Researcher: The binder covers a largely helical surface on a C4-type zinc ribbon domain-containing protein from Collinsella, where hydrophobic side chains lie among charged and polar ones.

The target sequence is MAFLSGRGDSMTPAAILMKMQELDLALDRDEQTLRELPALKELARKRAAYQKLKSEEARLLGVRKDLEAEIEDLVAEQKATEDEVTITQEDAQRLKDYREVQALEVELSDLAKKLDKIAFSLNDKRRALAEARERETKVSQYTQKFEESLIAEAQATKEAATEVQERVASARREREACAANIDEGLLQRYTASVRAHHGIGVEVLHGDTPSVCRMKLTEASLDDLVREGDIATCPYCGRLLLREEPERA

The starting binder, a 69-residue minibinder, is SLKEQYRHARRNYSPEERREQALRYLAAPDEDMDEEEALGQIAFFLDLLIASSDDEDPELAEVWLDIYD

Co-folded model of the target and the binder:
């Protein structure tokens, strides 16, 4: 009894068509409201900014890793050169020929110059690494705050949309139930009429005048509609024409 | 499809994993998408991110996905 009156526990085909049209119009409005939510478009713009932040974060990671590898290589070269100095010094202690000792002292001088160049490069790279780490930390902290802002805005957008989403889900369920309870041929007529008439494909006859197109019917046309039954086709506009106002559910 | 991805994530990931996957998807570069496709993906990841709660009705999330899928 909650939805229907008159014939007990089912709706007439005419009442179902009117209900389906009400649901389809409500769905069109509510779905458009969801598409046009300002908060969703703002979230899309914030996504673009977030993508740039994540790309910068990845770039800075690469810069840091490259500097770490360069420093590791320089430290290894420094150690190898220091070992070479030690070996050369020991060889110089064993030798007694003046020319051989002098040649090794020249070699030690060259190794010392190499160590100075390595030390300069290490100092330069370690300074660059410290700067890269500082920037990486700052960008990562800002990115994390931006993520928190995105999540908070997404939650606010969902809260703003929830009532509309619930209406859409409910209307879709009701619409499916309506479609399951009418003849498939009639459903196809309804669908075609709605498409042909921009969403308003059903009208009701009030006296001699259809409710939507409002073209007064002749007596001959009214007589012809009686032969078509309770659900006819309007001779002027082609909409489904209900001969009597259906009971509301 | 976005609905299949959503259902898979809902069944197989913890709330923390779903949040991380949503953020990773948001960070990924767009392919050549028009504005409607981009909004559809935002709607998908809005629902995925917020559905970190297991009590969320998946029918409501799918309203968004149907609009843009």
């Amino acid at each position: 009894m909650a939805f229907l009156s008159g014939r007990g526990d089912s709706m007439t085909p005419a009442a179902i068509l009117m209900k389906m049209q009400e649901l389809d119009l409500a769905l069109d409005r509510d779905e458009q409201t969801l598409r046009e939510l300002p908060a969703l478009k703002e979230l899309a713009r914030k996504r673009a900014a977030y993508q740039k932040l994540k790309s910068e974060e990845a770039r800075l990671l690469g810069v840091r890793k490259d500097l770490e590898a360069e420093i590791e290589d320089l430290v290894a070269e420094q150690k190898a050169t220091e070992d070479e100095v030690t070996i050369t010094q020991e060889d110089a202690q064993r030798l007694k020929d003046y020319r051989e000792v002098q040649a090794l002292e020249v070699e030690l001088s060259d190794l010392a110059k190499k160590l100075d160049k390595i030390a300069f490069s290490l100092n330069d790279k370690r300074r660059a690494l410290a700067e890269a780490r500082e920037r990486e930390t700052k960008v990562s902290q800002y990115t994390q705050k931006f993520e928190e802002s995105l999540i908070a805005e997404a939650q606010a957008t969902k809260e703003a949309a929830t009532e509309v989403q619930e209406r859409v889900a409910s209307a879709r369920r009701e619409r499916e139930a309506c479609a399951a309870n009418i003849d498939e041929g009639l459903l196809q007529r309804y669908t075609a009429s709605v498409r042909a008439h921009h969403g308003i494909g059903v009208e009701v006859l009030h006296g001699d005048t259809p409710s939507v197109c409002r073209m007064k019917l002749t007596e001959a046309s009214l007589d012809d509609l009686v032969r078509e039954g309770d659900i006819a086709t309007c001779p002027y506009c082609g909409r489904l024409l209900l001969r009597e106002e259906p009971e509301r559910a | 499809s976005l609905k299949e991805q959503y259902r898979h994530a809902r069944r197989n990931y913890s709330p923390e994993e779903r949040r991380e996957q949503a953020l990773r998807y948001l960070a990924a570069p767009d392919e050549d998408m028009d504005e409607e496709e981009a909004l559809g993906q935002i709607a998908f990841f809005l629902d995925l991110l917020i559905a970190s709660s297991d009590d969320e009705d998946p029918e409501l999330a799918e309203v968004w996905l149907d609009i843009y899928d």

Modeller: All structures and outcomes here come from computation rather than experiment. Each mutant is built on the working design, the best binder so far, and compared with it.

Researcher: What does isoleucine 67 to leucine do in the binder's fourth helix?

Modeller: It is predicted to be harmless, with about the same standing. Leucine keeps the packing against target Leu34 and Arg35 and also reaches Glu31. The working design stays unchanged.

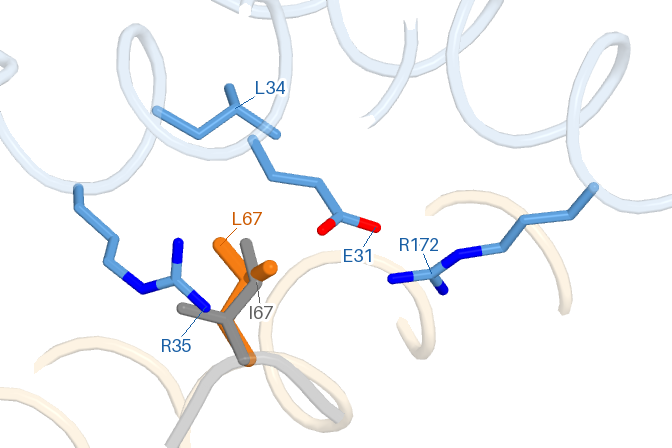
Isoleucine 67 to leucine near target Glu31, Leu34, Arg35 and Arg172, with the old side chain gray, the new orange and target residues blue. Each close-up shows one of several predicted models, with close polar atoms joined by dashes; the text counts only contacts that most of the models share.

Researcher: What about leucine 46 to isoleucine, leucine 60 to arginine and isoleucine 67 to leucine together?

Modeller: The modelled interface improves, making this the working design. In the third helix, Ile46 retains target Leu43 and Ala154 and adds Thr157 and Lys158. Arg60 still packs against target Gln165 and Glu166, but adds Thr162 and a salt bridge to Glu166, which leucine cannot form. Leu67 gains a backbone hydrogen bond to target Arg35. This mutant alone cannot apportion the credit.

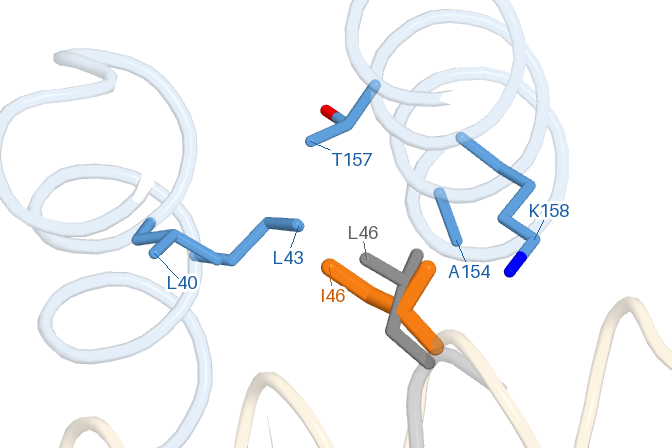
Leucine 46 to isoleucine among target Leu43, Ala154, Thr157 and Lys158.

Researcher: And alanine 27 to methionine, methionine 33 to alanine, glutamate 35 to leucine and glutamine 41 to methionine?

Modeller: The calculation strongly disfavors them and cannot place the binder reliably. Previously, Ala27 sat against target Tyr50 and Lys54, Met33 grazed target Arg47, Glu35 paired with target Lys41, and Gln41 hydrogen-bonded to target Arg47. Removing those polar partners may contribute, but there are no dependable new contacts to inspect.

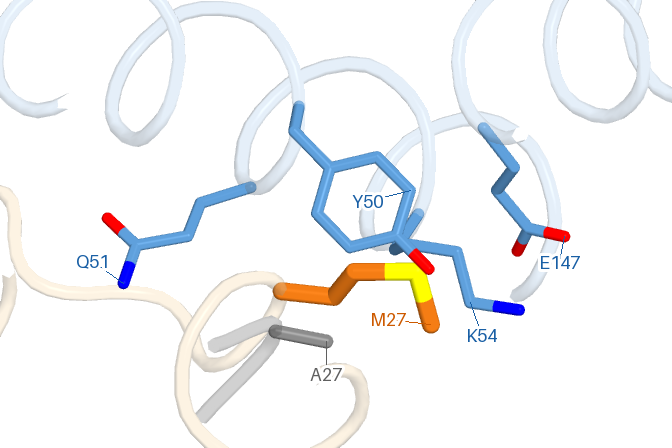
Alanine 27 to methionine near target Tyr50 and Lys54, with the mutant laid onto the earlier pose.

Researcher: How do glutamate 35 to aspartate, phenylalanine 45 to tyrosine, glutamate 56 to aspartate and glutamate 59 to aspartate fare?

Modeller: They underperform in silico. Asp56 and Asp59 preserve salt bridges to target Lys158 and Arg173, but the shorter Asp35 loses target Lys41. Tyr45 gives up a faint contact with target Ala154, and binder Trp64 loses target Leu37 and Leu40. Keeping charge does not guarantee keeping reach.

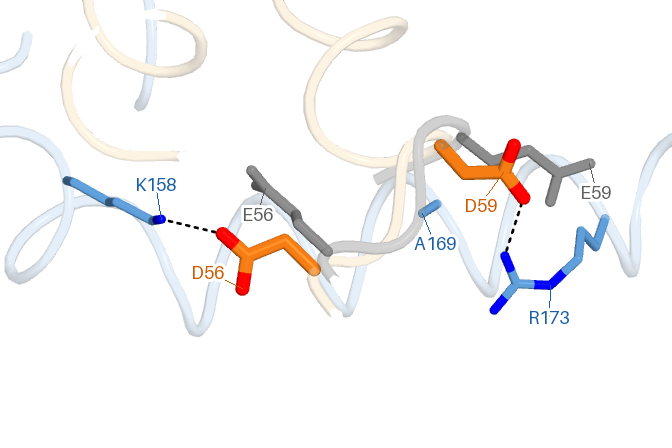
Glutamate 59 to aspartate and glutamate 56 to aspartate, with target Lys158 and Arg173.

Researcher: What happens with aspartate 47 to asparagine, in the third helix?

Modeller: That substitution is predicted to be helpful and joins the working design. A salt bridge to target Lys158 gives way to hydrogen bonds with both Lys158 and Gln165. An amide can donate as well as accept, which may suit this pair. Binder Val63 also gains packing on target Arg172, and Arg60 a backbone hydrogen bond with Gln165.

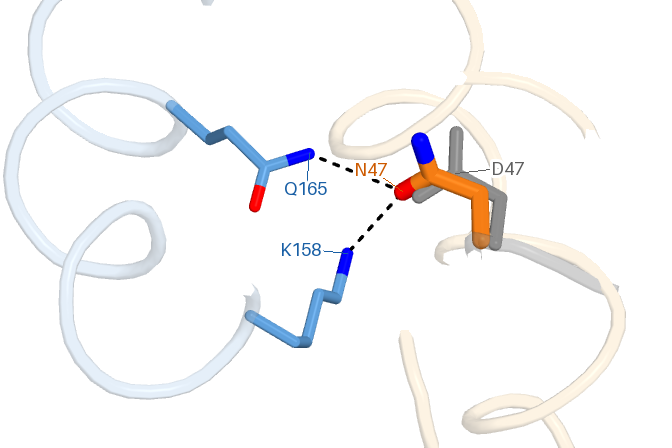
Aspartate 47 to asparagine beside target Lys158 and Gln165.

Researcher: Take asparagine 47 to tyrosine, arginine 60 to isoleucine, tryptophan 64 to phenylalanine and leucine 67 to alanine.

Modeller: The modelled interface deteriorates sharply. Tyr47 bonds to target Gln165 but not Lys158, and Ile60 cannot pair with target Glu166. The smaller Phe64 loses target Ala161, while Ala67 no longer packs on target Glu31, Leu34 or Arg35. Any of these losses could contribute.

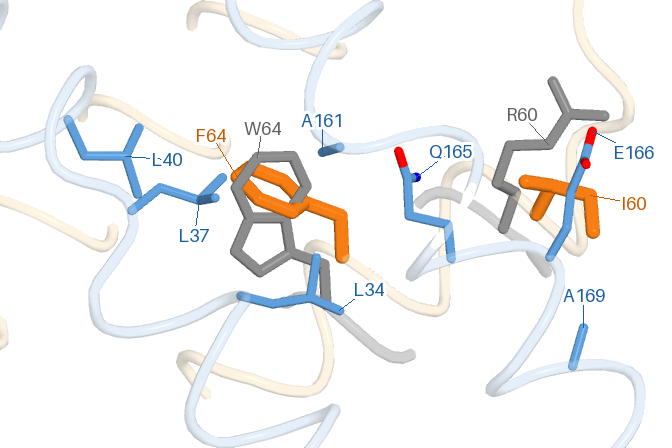
Tryptophan 64 to phenylalanine and arginine 60 to isoleucine, with target Leu34, Leu40, Ala161 and Glu166.

Researcher: What of isoleucine 46 to methionine, glutamate 56 to aspartate and tryptophan 64 to tyrosine?

Modeller: This mutant is far inferior by the score. Both Met46 and Asp56 lose contact with target Lys158. Tyr64 keeps most of tryptophan's partners but misses target Leu40, so a single ring may cover that hydrophobic patch less well, though its effect is not isolated.

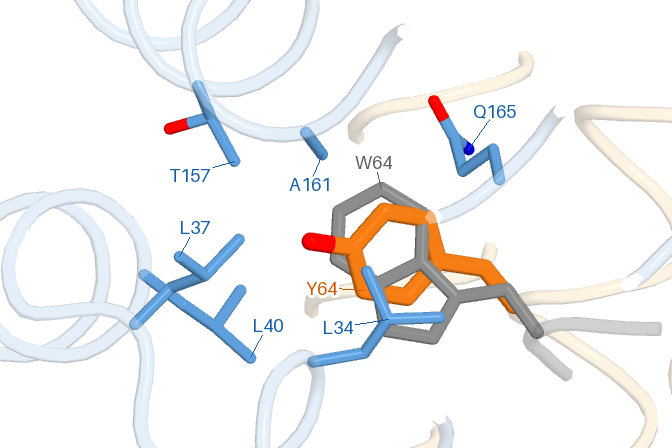
Tryptophan 64 to tyrosine among target Leu34, Leu37, Leu40 and Ala161.

Researcher: Suppose we combine glutamate 36 to phenylalanine, leucine 39 to phenylalanine, glutamate 56 to aspartate and tyrosine 68 to phenylalanine.

Modeller: The combination is predicted to be very harmful. Phe36 and Phe68 pack on target Arg35, and Phe39 adds target Ala44 to Leu40 and Lys41. However, binder Asp56 and Asn47 lose their links to target Lys158, and binder Glu35 loses target Lys41. The extra packing apparently fails to compensate.

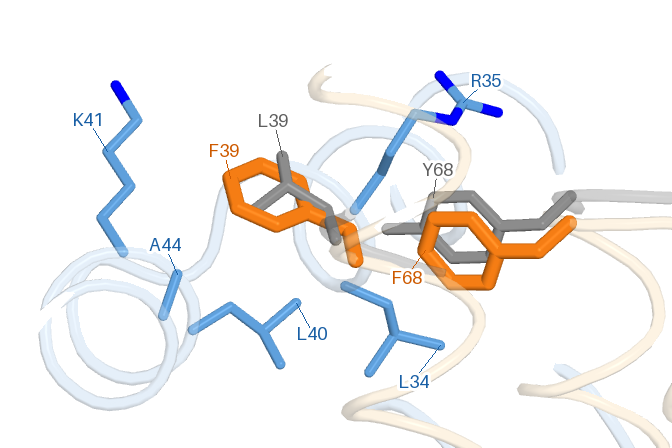
Leucine 39 to phenylalanine and tyrosine 68 to phenylalanine, with target Arg35, Leu40, Lys41 and Ala44.

Researcher: And isoleucine 46 to leucine alone?

Modeller: The calculation disfavors it. Leucine keeps target Leu43, Ala154 and Thr157 but, like methionine, misses Lys158. Binder Asp30 also loses its hydrogen bond to target Gln51. Since the isomers are equal in size, isoleucine's branching near the backbone probably fits better here.

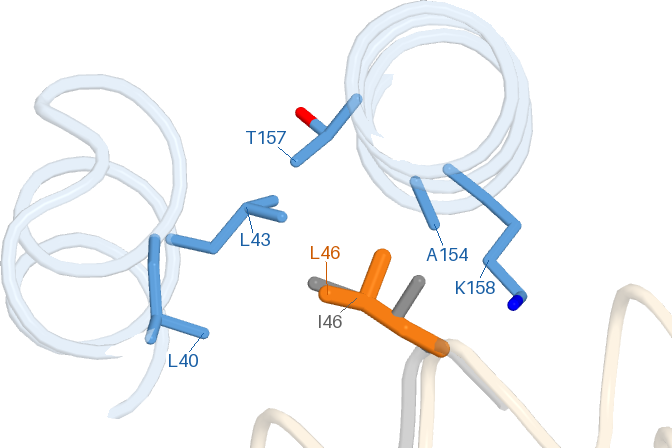
Isoleucine 46 to leucine among target Leu43, Ala154, Thr157 and Lys158.

Researcher: How about proline 29 to leucine, methionine 33 to leucine, isoleucine 42 to valine and glutamate 56 to methionine?

Modeller: The modelled interface deteriorates. The loop positions 29 and 33 remain marginal contacts. In the third helix, the shorter Val42 loses target Arg47, as do the backbones of binder Tyr25 and Leu26. Uncharged Met56 gives up the salt bridge to target Lys158 and merely brushes Gln165.

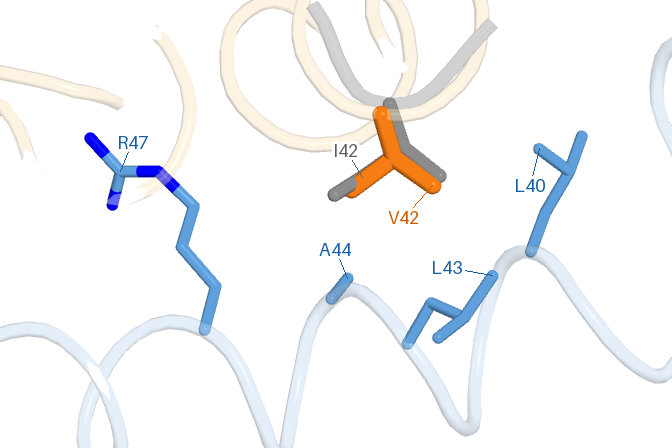
Isoleucine 42 to valine near target Leu40, Leu43, Ala44 and Arg47.

Researcher: What does tyrosine 68 to phenylalanine do by itself?

Modeller: It is neither superior nor inferior by the score, and is not carried forward. Light contacts with target Leu34, Arg35 and Leu40 become packing on Arg35. Elsewhere, binder Asp54 replaces Glu56 as the salt-bridge partner of target Lys158, and the Asp30 bond to target Gln51 disappears. The hydroxyl seems dispensable.

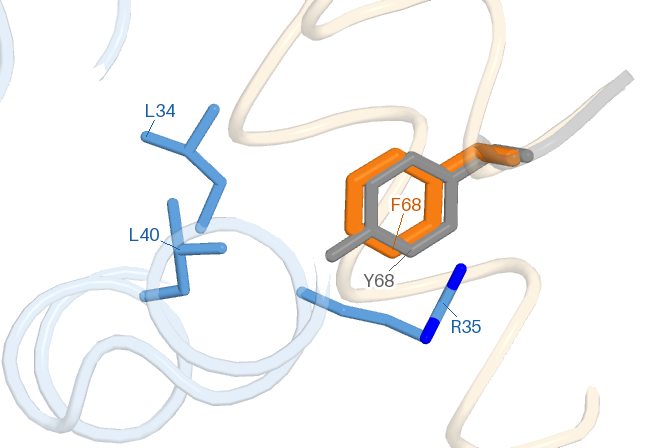
Tyrosine 68 to phenylalanine near target Leu34, Arg35 and Leu40.

Researcher: Consider leucine 23 to isoleucine, alanine 27 to leucine and leucine 49 to tryptophan.

Modeller: They underperform badly in silico. Ile23 stays on target Ile151, but Leu27 trades target Lys54 for Glu147, and Trp49 leaves target Ile151 for Ala154, Gln155 and Lys158. Binder Leu26 loses target Tyr50 and Gln51, suggesting that the added bulk displaces the second helix.

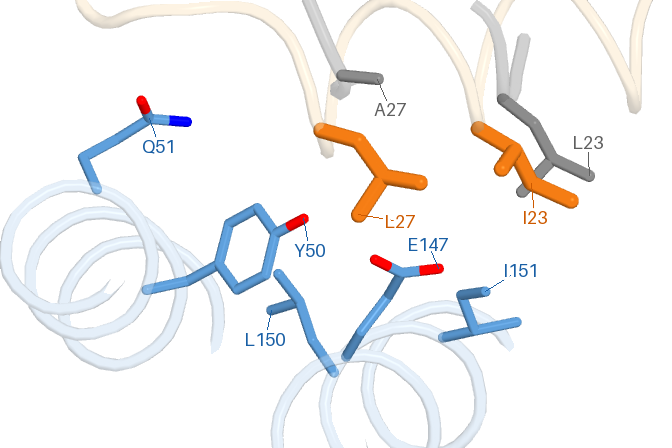
Alanine 27 to leucine and leucine 23 to isoleucine near target Tyr50, Glu147 and Ile151, with the old binder laid onto the new pose.

Researcher: And isoleucine 42 to alanine?

Modeller: That is predicted to be harmful. Alanine still touches target Leu40, Leu43 and Ala44 but, like valine, falls short of Arg47, and the binder's Asp30 again loses its bond. A larger hydrophobic side chain presumably fills this space better.

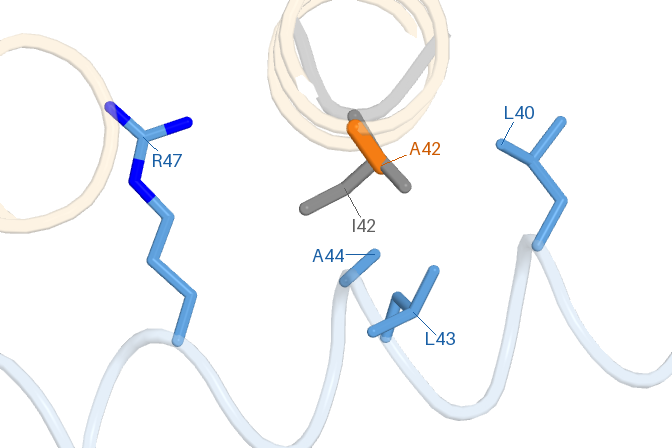
Isoleucine 42 to alanine near target Leu40, Leu43, Ala44 and Arg47.

Researcher: What follows from glutamate 36 to arginine?

Modeller: The modelled interface holds about level, so the working design stands. Neither side chain at this third-helix position makes a lasting target contact, which probably explains why reversing the charge matters little.

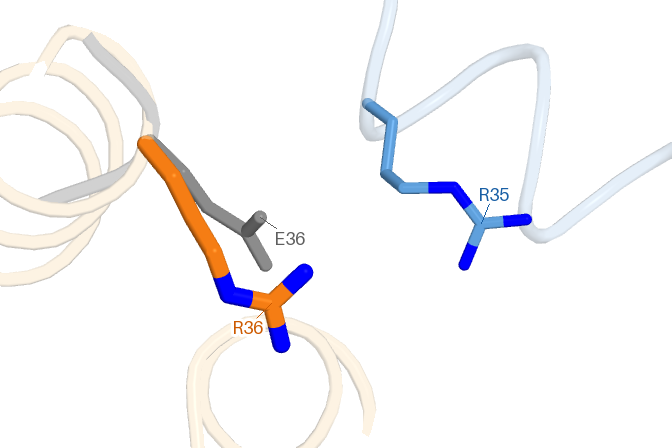
Glutamate 36 to arginine, with target Arg35.

Researcher: What about alanine 27 to valine, proline 29 to asparagine, isoleucine 50 to glutamate and tryptophan 64 to serine?

Modeller: These are heavily disfavored by the calculation. Positions 27 and 29 keep their partners, while Glu50 loses packing on target Gln155 and Lys158. Ser64 hydrogen-bonds to target Gln165 but abandons Leu34, Leu37, Leu40 and Ala161. Uncovering that patch is a plausible cause, though unproven.

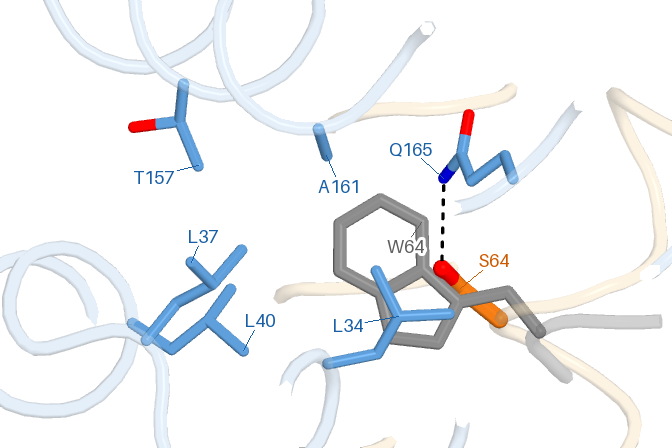
Tryptophan 64 to serine among target Leu34, Leu37, Leu40, Ala161 and Gln165.

Researcher: And arginine 19 to lysine, tyrosine 25 to leucine, aspartate 30 to serine and isoleucine 50 to aspartate?

Modeller: This mutant outperforms the working design in silico and replaces it. Lys19 packs on target Ile151, which arginine only grazed. Leu25 retains the backbone hydrogen bond to target Arg47, and Ser30 the bond to target Gln51. Asp50 packs on target Lys158 but drops Gln155. Binder Ile42 loses target Arg47, and Glu56 its salt bridge, so the contacts do not readily explain the gain.

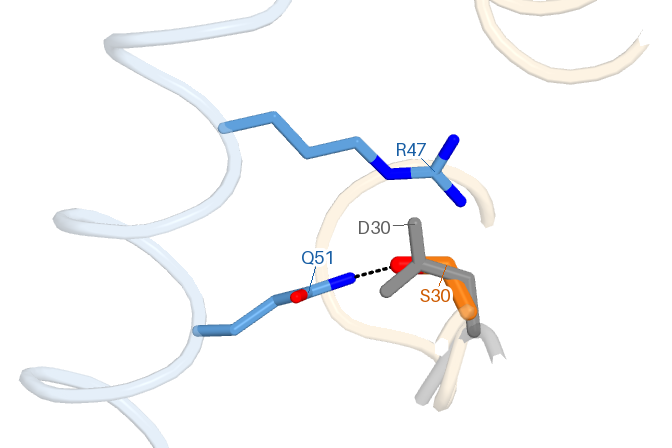
Aspartate 30 to serine near target Arg47 and Gln51.

Researcher: Which design is best overall?

Modeller: That last mutant, which has a confidently predicted interface and is far superior to the start by the score.

Its sequence is SLKEQYRHARRNYSPEERKEQALRLLAAPSEDMDEEEALGQIAFFINLLDASSDDEDPERAEVWLDLYD

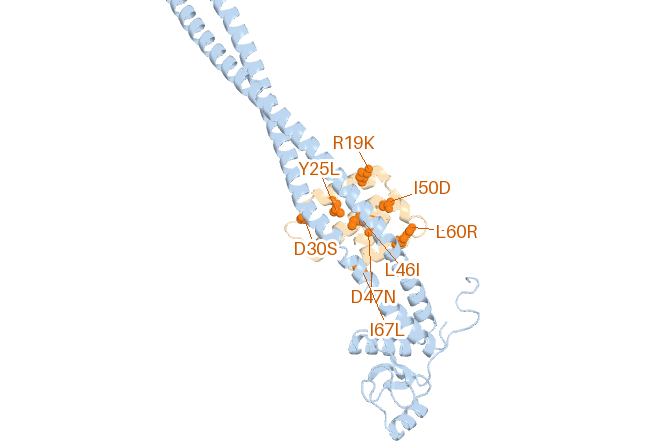
The final complex, with the target pale blue, the binder pale orange and side chains that differ from the start as orange spheres.

Researcher: What does this target want from a binder?

Modeller: The predictions favor a hydrophobic centre. Isoleucine at 42 outperforms alanine against target Leu40, Leu43 and Ala44, and isoleucine at 46 outperforms leucine between target Leu43 and Lys158. Tryptophan at 64 spans target Leu34, Leu37, Leu40 and Ala161, with leucine or isoleucine at 67 alongside.

Around that centre, they favor asparagine at 47 for target Lys158 and Gln165. The best design also offers Arg60 to target Glu166, acidic side chains to target Lys158, Arg172 and Arg173, and hydrogen bonds from its second helix and the following loop to target Arg47 and Gln51.

Avoid shrinking position 42. Smaller residues at 64 and bulkier ones at 27 also look risky, although those appear only in combined mutants. Arginine at 36 and phenylalanine at 68 are each tolerated in the models, but bring no predicted gain.